Editing a minibinder against the protease Prp

The binder covered an exposed stretch of β-sheet on the ribosomal processing cysteine protease Prp from a Clostridiales bacterium, where strands from the two ends of the target chain lay side by side. The binder, a 69-residue miniprotein, paired its first strand with the edge of this sheet and laid its second helix across the face. Every structure here was predicted, and every binding outcome was inferred from those predictions without any measurement.

Target sequence: MIRVFVQYGQDGLIREFAVKGHAGHGEAGRDIVCAAVSAVAQTAVIGLTDVVGICPKMVQKDGLLHCILPDGMSEREQAMAGTVLRTMFAGLKSIKCGYPNLLSIVEREVD

Starting binder: SSTITAYDKNGEKVFSFSFDEDEDDLDEVAASFLKRLKAALPNGLDEENFEFALEVFGAILERIRERRQ

In silico complex, binder last:
Amino acid sequence: MIRVFVQYGQDGLIREFAVKGHAGHGEAGRDIVCAAVSAVAQTAVIGLTDVVGICPKMVQKDGLLHCILPDGMSEREQAMAGTVLRTMFAGLKSIKCGYPNLLSIVEREVD
Amino acid sequence: SSTITAYDKNGEKVFSFSFDEDEDDLDEVAASFLKRLKAALPNGLDEENFEFALEVFGAILERIRERRQ
């Protein structure tokens, strides 16, 4: 099971996400889906760093990728980061549609 | 306030739970969350999503307890 957590800020933008369960072990079909999820999430991080130009707080170990957007982003950076992360999440949801038993999604909103 | 949402295998919202991070009694929130989450099992929430939602909720409670210090 691949576990996806997404947290929104008070402005409705995704501010944090975590992807867990990329262990690289198990059934062949799971390995392909884990690679797809990893590619989507890693590309989003590259988008944040190399395209938007921000430096998120990151943890990547033991099958966990955890990304928290920095404080103090400009309006432009917030809009661009929001687009990157919403694109990432749309991709993850598309993968879940194809493999509904392999992904679990939990969201948190804070008002 | 904080809202936690979980989804079924079809990508539909099957569980949603809200509480006040600043004012609610966290022990009462935990009891209510667990009761509501268990009630979602016969209504489309599978056991792995149940376990993940509990894991997320536990981590969020720890963040809130630390903030209240």
């Amino acid at each position: 099971m691949i576990r996806v957590f997404v947290q929104y800020g008070q402005d409705g933008l995704i501010r944090e996400f975590a992807v867990k369960g990329h262990a690289g072990h198990g059934e062949a079909g799971r390995d392909i889906v884990c690679a797809a999820v990893s590619a989507v999430a890693q590309t989003a991080v590259i988008g944040l760093t190399d395209v938007v130009g921000i430096c998120p707080k990151m943890v990547q170990k033991d099958g966990l990728l955890h990304c928290i957007l920095p404080d103090g982003m400009s309006e432009r950076e917030q809009a661009m980061a929001g687009t990157v992360l919403r694109t990432m999440f749309a991709g993850l949801k598309s993968i879940k549609c194809g493999y509904p038993n392999l992904l679990s999604i939990v969201e948190r909103e804070v008002d | 306030s904080s809202t936690i949402t979980a989804y079924d295998k079809n990508g539909e919202k099957v569980f949603s739970f809200s509480f006040d991070e600043d004012e609610d009694d966290l022990d009462e929130v935990a009891a209510s969350f667990l009761k509501r989450l268990k009630a979602a099992l016969p209504n489309g929430l599978d056991e792995e999503n149940f376990e993940f939602a509990l894991e997320v909720f536990g981590a969020i409670l720890e963040r809130i307890r630390e903030r209240r210090q």

At the outset, binder Ser1, Thr3 and Thr5 made backbone hydrogen bonds with target Asp111, Glu109 and Glu107. On the binder's helix, Phe52 and Val56 rested against target Phe5 and Val106, while Glu51 and Glu55 paired with target Arg3. Each candidate was made by editing the incumbent, the best design up to that point, and was compared with it. All edits were to the binder.

With Glu48→Asp, predicted binding improved, and the candidate became the incumbent. This helix residue lay against target Met1 both before and after, so the shorter side chain kept the charge and the contact. Elsewhere, binder Lys9 stopped leaning on target Asn101. Neither observation explained the gain.

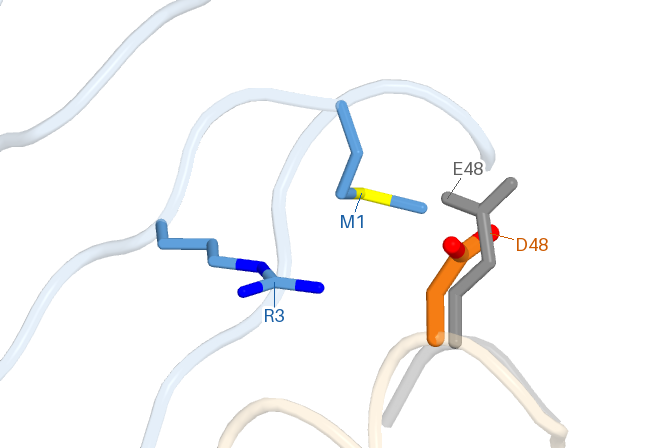
Glu48→Asp near target Met1 and Arg3, with the old side chain gray, the new one orange and target residues blue. In every panel, a dashed line is a polar contact in that particular model; the text follows the consensus of the predictions, so the two can differ.

When the binder took on Ser2→His and Glu51→Asp, its predicted engagement was severely impaired. Ser2 had hydrogen-bonded to target Arg108, and Glu51 had formed a salt bridge with target Arg3. The candidate could not be placed reliably on the target, so the effects of a bulkier strand residue and a shorter acid could not be separated.

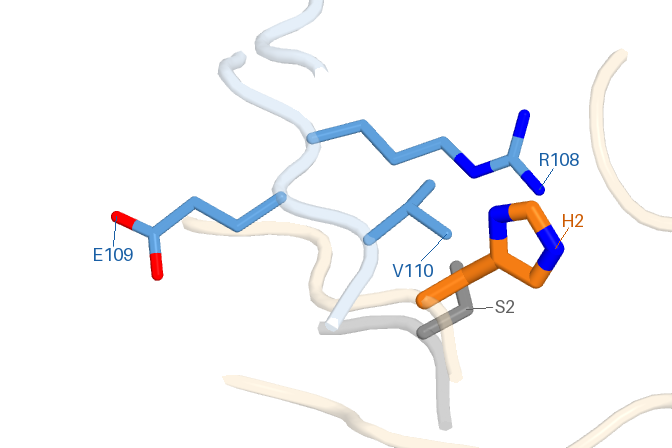
Ser2→His, overlaid on the earlier pose, near target Arg108, Glu109 and Val110.

In this model, Glu21→Gln, Phe52→Leu and Ala53→Asn left the binder much worse at binding. Glu21 had paired with target Arg108, Phe52 had spread over target Arg3, Val4, Phe5, Ser104 and Val106, and Ala53 had grazed Val106. No dependable pose remained. The lost charge, the lost ring or the new polar group beside a nonpolar patch could each have contributed.

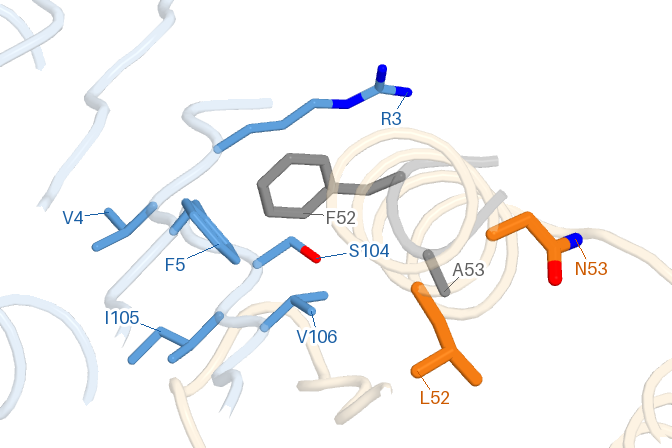
Phe52→Leu and Ala53→Asn, overlaid on the earlier pose, near target Arg3, Phe5 and Val106.

Tyr7→Phe with Gly11→Asp was predicted to benefit binding, and both edits were carried forward. On the strand, Phe7 gave up the tyrosine's hydrogen bond to target Glu107 but still lay against that residue and Ile105. In the following loop, where glycine had made no lasting contact, Asp11 formed a salt bridge with target Lys96, and the backbone of binder Asp8 gained a hydrogen bond to the same lysine. This new anchor was a plausible cause, although neither edit was tested alone.

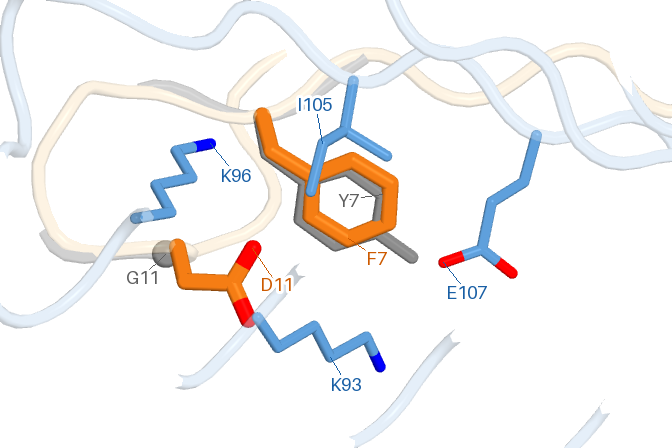
Tyr7→Phe and Gly11→Asp with target Lys93, Lys96, Ile105 and Glu107.

The calculation placed Ile60→Met far below the incumbent. Both side chains rested against target Arg108 from the binder's second helix, so the contacts did not account for the drop. Possibly the long, flexible methionine fitted this site less well than a compact, branched residue.

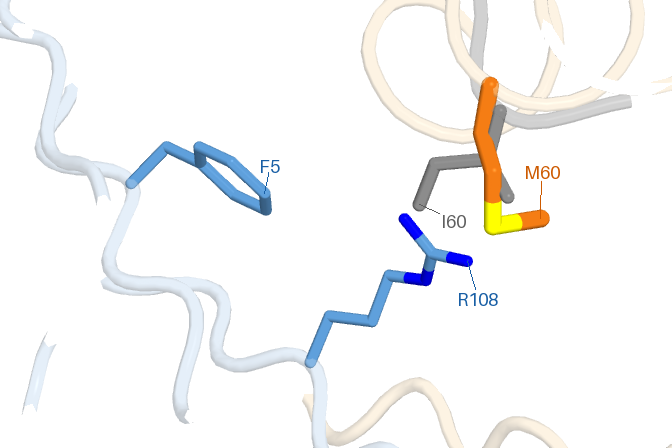
Ile60→Met beside target Phe5 and Arg108.

In the candidate with Glu51→Asp and Ala59→Asp, predicted binding was about as strong as in the incumbent, which was retained. The shorter Asp51 lost the salt bridge and only brushed target Arg3. Helix position 59 had no consistent target contact either way, and binder Phe52 gained contact with target Ile105. The bridge therefore seemed dispensable here, perhaps because binder Glu55 also served Arg3. That cast suspicion on His2 in the earlier pairing.

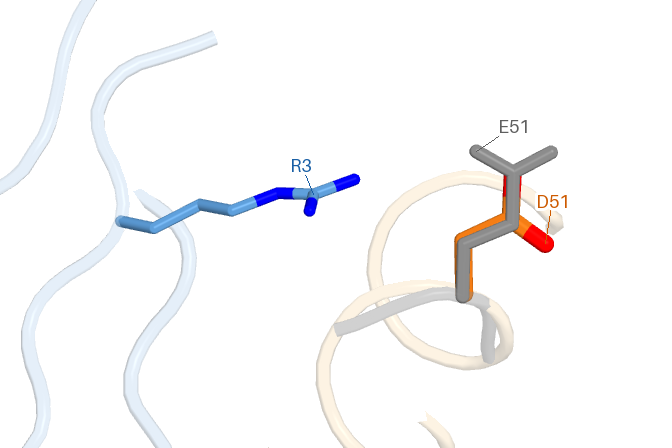
Glu51→Asp beside target Arg3.

With Ser1→Arg and Phe52→Met, predicted binding suffered badly. Ser1 had tied the start of the strand to the backbone of target Asp111, and Phe52 had covered the sheet face. The model found no convincing arrangement for the complex. Methionine is nonpolar but lacks a broad, flat ring, which may have mattered, though the arginine could also have been responsible.

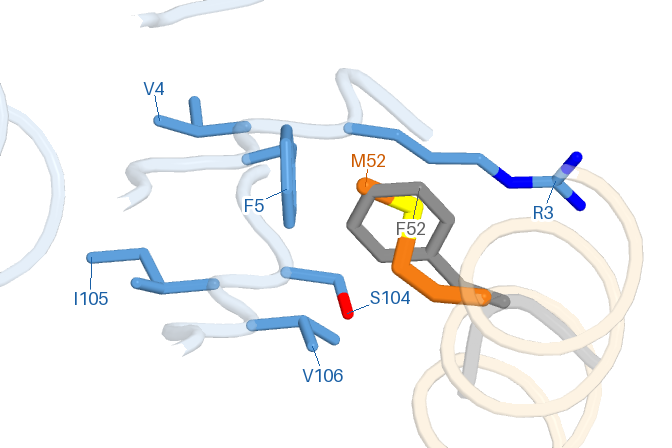
Phe52→Met over target Arg3, Phe5 and Val106.

Once the binder took on Ala6→Leu and Phe52→Leu, its expected engagement was greatly impaired. On the strand, Leu6 pressed against target Val106, which alanine had only skimmed. Leu52 still reached target Arg3, Ser104 and Val106 but no longer Val4 or Phe5. Binder Phe7 also lost target Ile105, and binder Glu51 lost its bridge to Arg3. Leucine appeared to cover too little of the patch, while extra bulk at position 6 may have disturbed its neighbours.

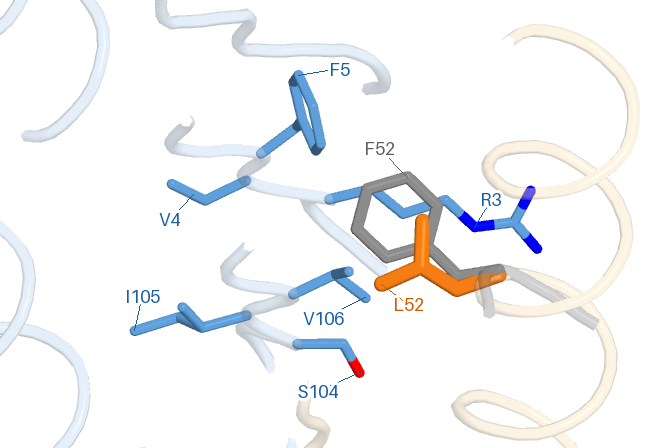
Phe52→Leu over target Val4, Phe5, Ser104 and Val106.

In this model, Arg63→His left the binder far worse at binding. Late in the second helix, Arg63 had formed a salt bridge with target Glu16, despite lying near the positive target Arg108. Histidine, shorter and mostly uncharged, kept no stable contact. This single edit suggested that reaching Glu16 was worth more than relieving the nearby repulsion.

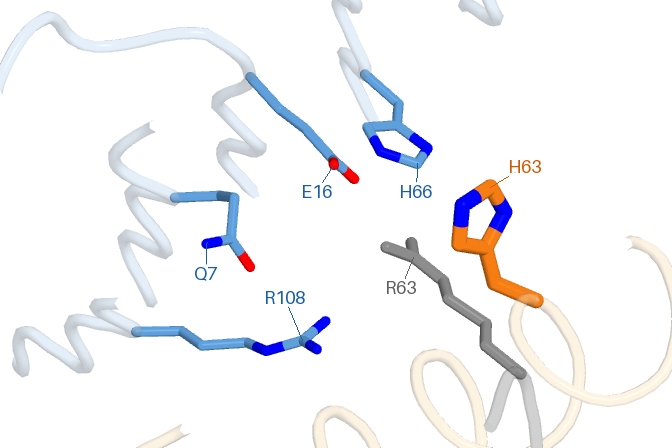
Arg63→His near target Gln7, Glu16, His66 and Arg108.

Ser1→Arg, Ser2→Gln and Ile4→Val together were predicted to be highly detrimental. All lay on the pairing strand, where Ser1 had bonded to target Asp111, Ser2 had bonded to Arg108, and Ile4 had lightly touched Val106 through Arg108. The binder's placement became uncertain. Arg1 had now appeared twice with that result, but never alone.

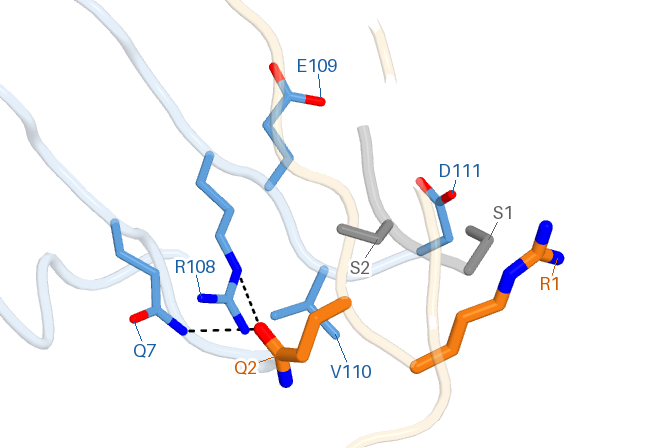
Ser1→Arg and Ser2→Gln near target Arg108, Glu109, Val110 and Asp111.

The calculation put Phe7→Ile with Phe52→Val well beneath the incumbent. Phe7 had rested on target Ile105 and Glu107, and Phe52 on the patch around target Phe5 and Val106. No trustworthy pose emerged. Replacing both rings with smaller, branched side chains probably removed too much contact surface, though the share of each was unknown.

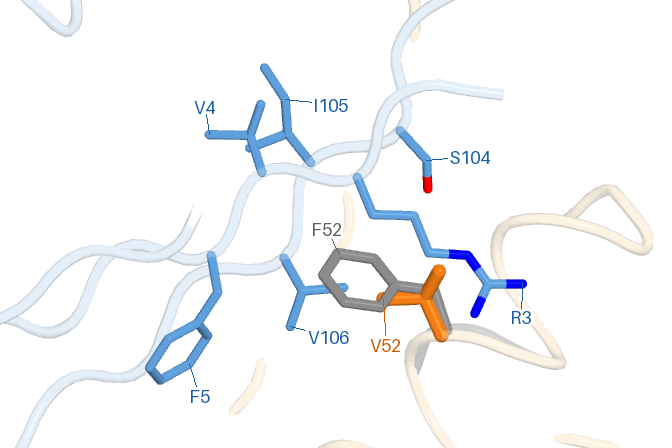
Phe52→Val, overlaid on the earlier pose, above target Arg3, Phe5 and Val106.

In the Thr3→Trp candidate, predicted binding was much weaker than in the incumbent. Thr3 had paired with the backbone of target Glu109, and without it the complex had no reliable geometry. Tryptophan can make the same backbone bonds, so its bulk, or the loss of threonine's strong preference for strands, was the likelier cause.

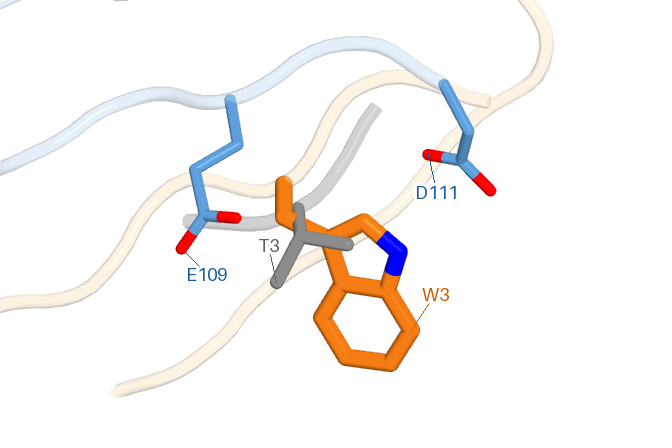
Thr3→Trp beside target Glu109 and Asp111.

With Phe52→Leu and Val56→Ile, predicted binding fell sharply. These residues sat a helical turn apart and had shared target Phe5 and Val106. The model could not settle the candidate on the target. A slightly larger residue at position 56 apparently did not make up for the missing ring, and may have added crowding of its own.

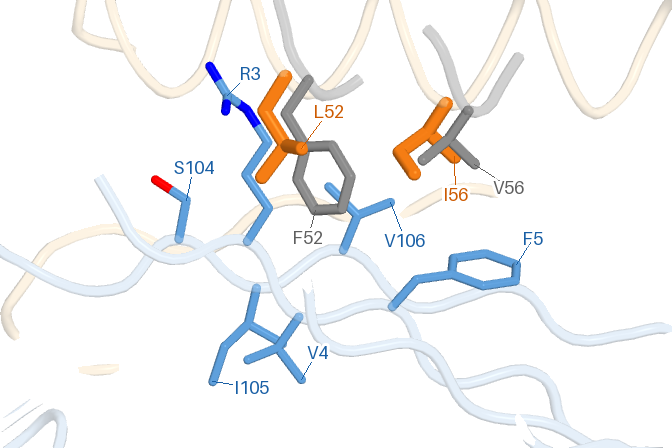
Phe52→Leu and Val56→Ile over target Phe5, Ile105 and Val106.

When the binder took on Ala6→Gly, its modelled engagement was heavily impaired. Alanine had made only glancing contact with target Ile105 and Val106, yet removing its methyl group left no credible pose. Such light contacts hardly explained the loss. Glycine may instead have loosened the strand that had to pair with the target.

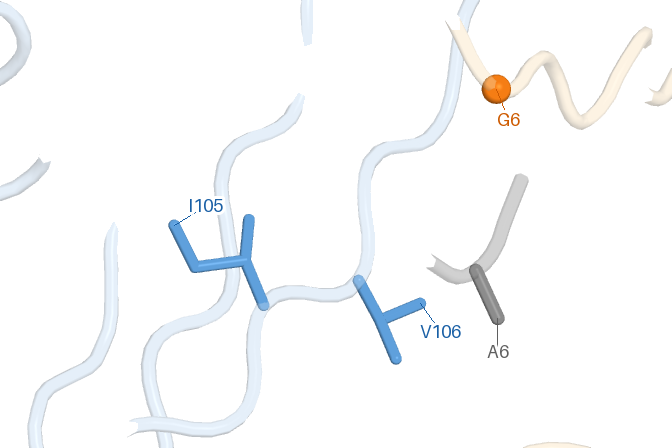
Ala6→Gly, overlaid on the earlier pose, beside target Ile105 and Val106.

In this model, Asp11→Glu and Glu51→Met made the binder a far poorer partner. Glu11 kept the salt bridge to target Lys96 and added packing against it, whereas Met51 lost the bridge to target Arg3 and scarcely reached it. Target Ile105 gained contact with binder Phe52 but lost binder Phe7. Since Asp51 had shed the same bridge without a predicted cost, the cause might have been the loss of negative charge there, or a shift in the loop.

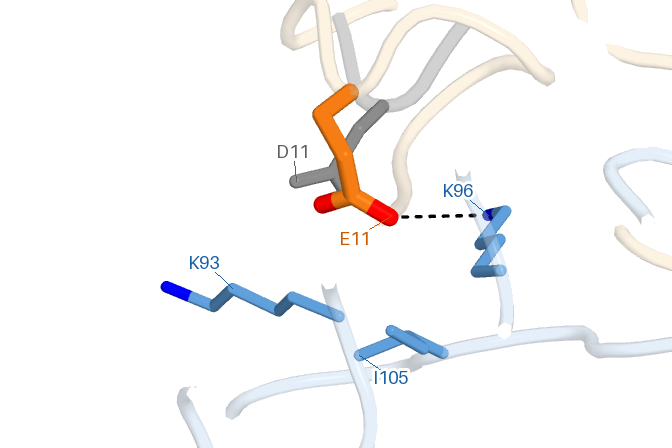
Asp11→Glu near target Lys93, Lys96 and Ile105.

Asn49→Gln with Ile60→Trp was expected to be very harmful to binding. Asn49 had hydrogen-bonded to target Ser104, and Ile60, further along the helix, had lain against target Arg108. The resulting pose was too uncertain to read. Difficulty with tryptophan would agree with the methionine result, but the longer amide might also have missed Ser104.

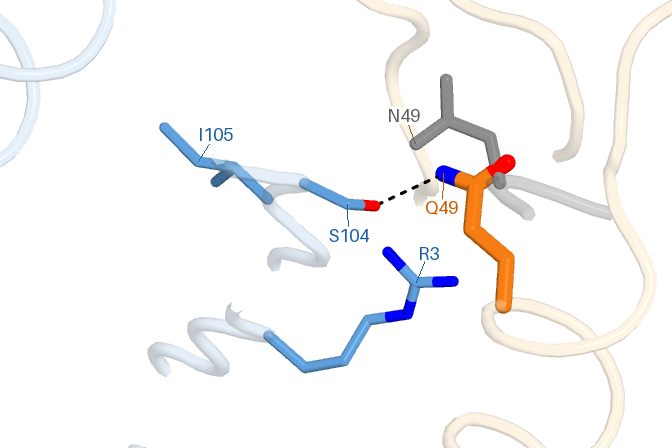
Asn49→Gln near target Arg3, Ser104 and Ile105.

The calculation ranked Lys9→Phe with Phe52→His far below the incumbent. In its loop, Lys9 had rested on target Pro100, while Phe52 had occupied the sheet face. The candidate had no well-defined position on the target. Histidine's smaller, polar ring probably suited that largely nonpolar patch poorly, although the loop edit could not be excluded.

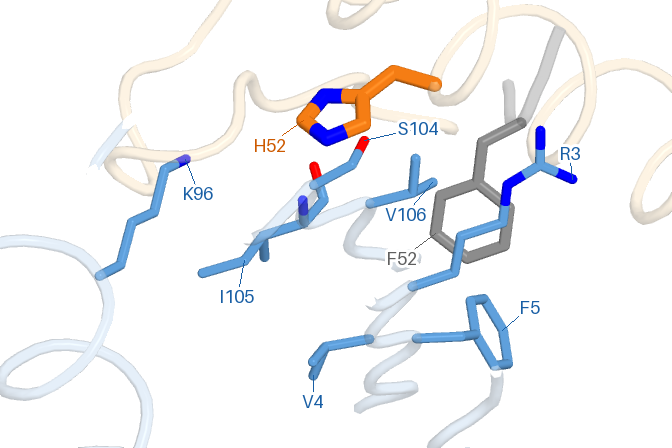
Phe52→His, overlaid on the earlier pose, above target Arg3, Phe5 and Val106.

In the candidate with Leu41→Arg, Gly58→Asp and Ile60→Thr, predicted binding was stronger, and it became the incumbent. Positions 41 and 58, on the first and second helices, had no persistent target contact before or after. Thr60 stayed against target Arg108, binder Ile4 gained packing on that arginine, and binder Phe52 extended to target Ile105. A smaller branched residue may have let the helix settle, but the other edits could equally have acted through the binder's fold.

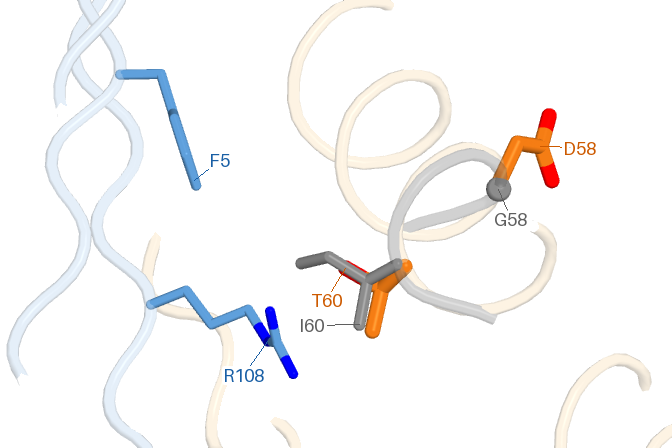
Ile60→Thr and Gly58→Asp near target Phe5 and Arg108.

With Ser2→Ile and Thr5→Arg, predicted binding improved, and both edits were kept. Ile2 exchanged serine's hydrogen bond for packing against target Arg108. Arg5 preserved the backbone pairing with target Glu107 and added a salt bridge to Glu109. Binder Thr60 gained a hydrogen bond to Arg108 as binder Glu21 lost its bridge there, and binder Asp11 now also leaned on target Lys96. Isoleucine's preference for strands, unlike the histidine or glutamine tried at position 2, and the new charge pair were both plausible contributors.

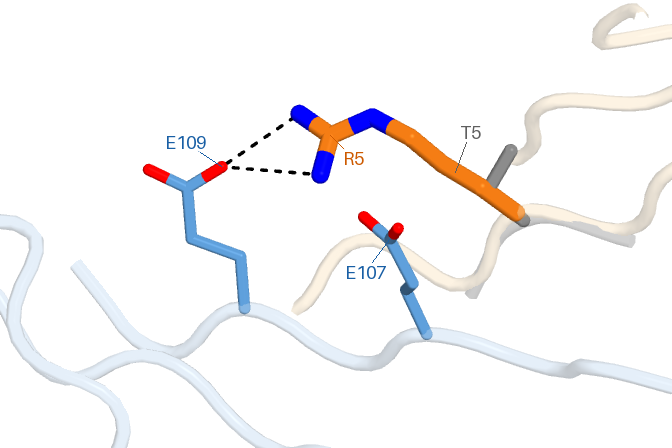
Thr5→Arg beside target Glu107 and Glu109.

That candidate was the best overall, with a confidently modelled interface and predicted binding far better than at the start. It carried Ser2→Ile, Thr5→Arg, Tyr7→Phe, Gly11→Asp, Leu41→Arg, Glu48→Asp, Gly58→Asp and Ile60→Thr.

Final binder: SITIRAFDKNDEKVFSFSFDEDEDDLDEVAASFLKRLKAARPNGLDEDNFEFALEVFDATLERIRERRQ

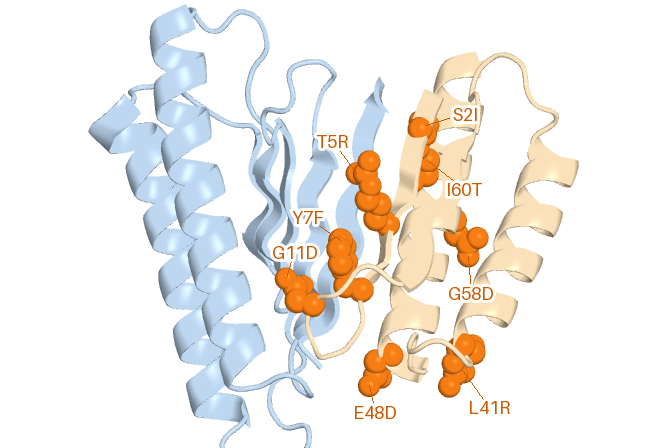
The final complex, with the target pale blue, the binder pale orange and side chains that differ from the start as orange spheres.

Along the sheet edge, the predictions favored a binder strand paired through positions 1, 3 and 5 with target Asp111, Glu109 and Glu107. The best design placed isoleucines at 2 and 4 against target Arg108, arginine at 5 toward Glu109, and phenylalanine at 7 on Ile105. On the sheet face, they favored Phe52 and Val56 over target Phe5 and Val106, with a compact, branched residue at 60. Around these, they favored Arg63 reaching target Glu16, acids at 51 and 55 near target Arg3, Asp11 toward target Lys96, and Asp48 beside target Met1.

The clearest things to avoid, each predicted from a single edit, were tryptophan at binder position 3, glycine at 6, methionine at 60 and histidine at 63. Every candidate lacking Phe52 was also predicted to bind far worse, so the evidence favored keeping that ring, although it was never replaced on its own.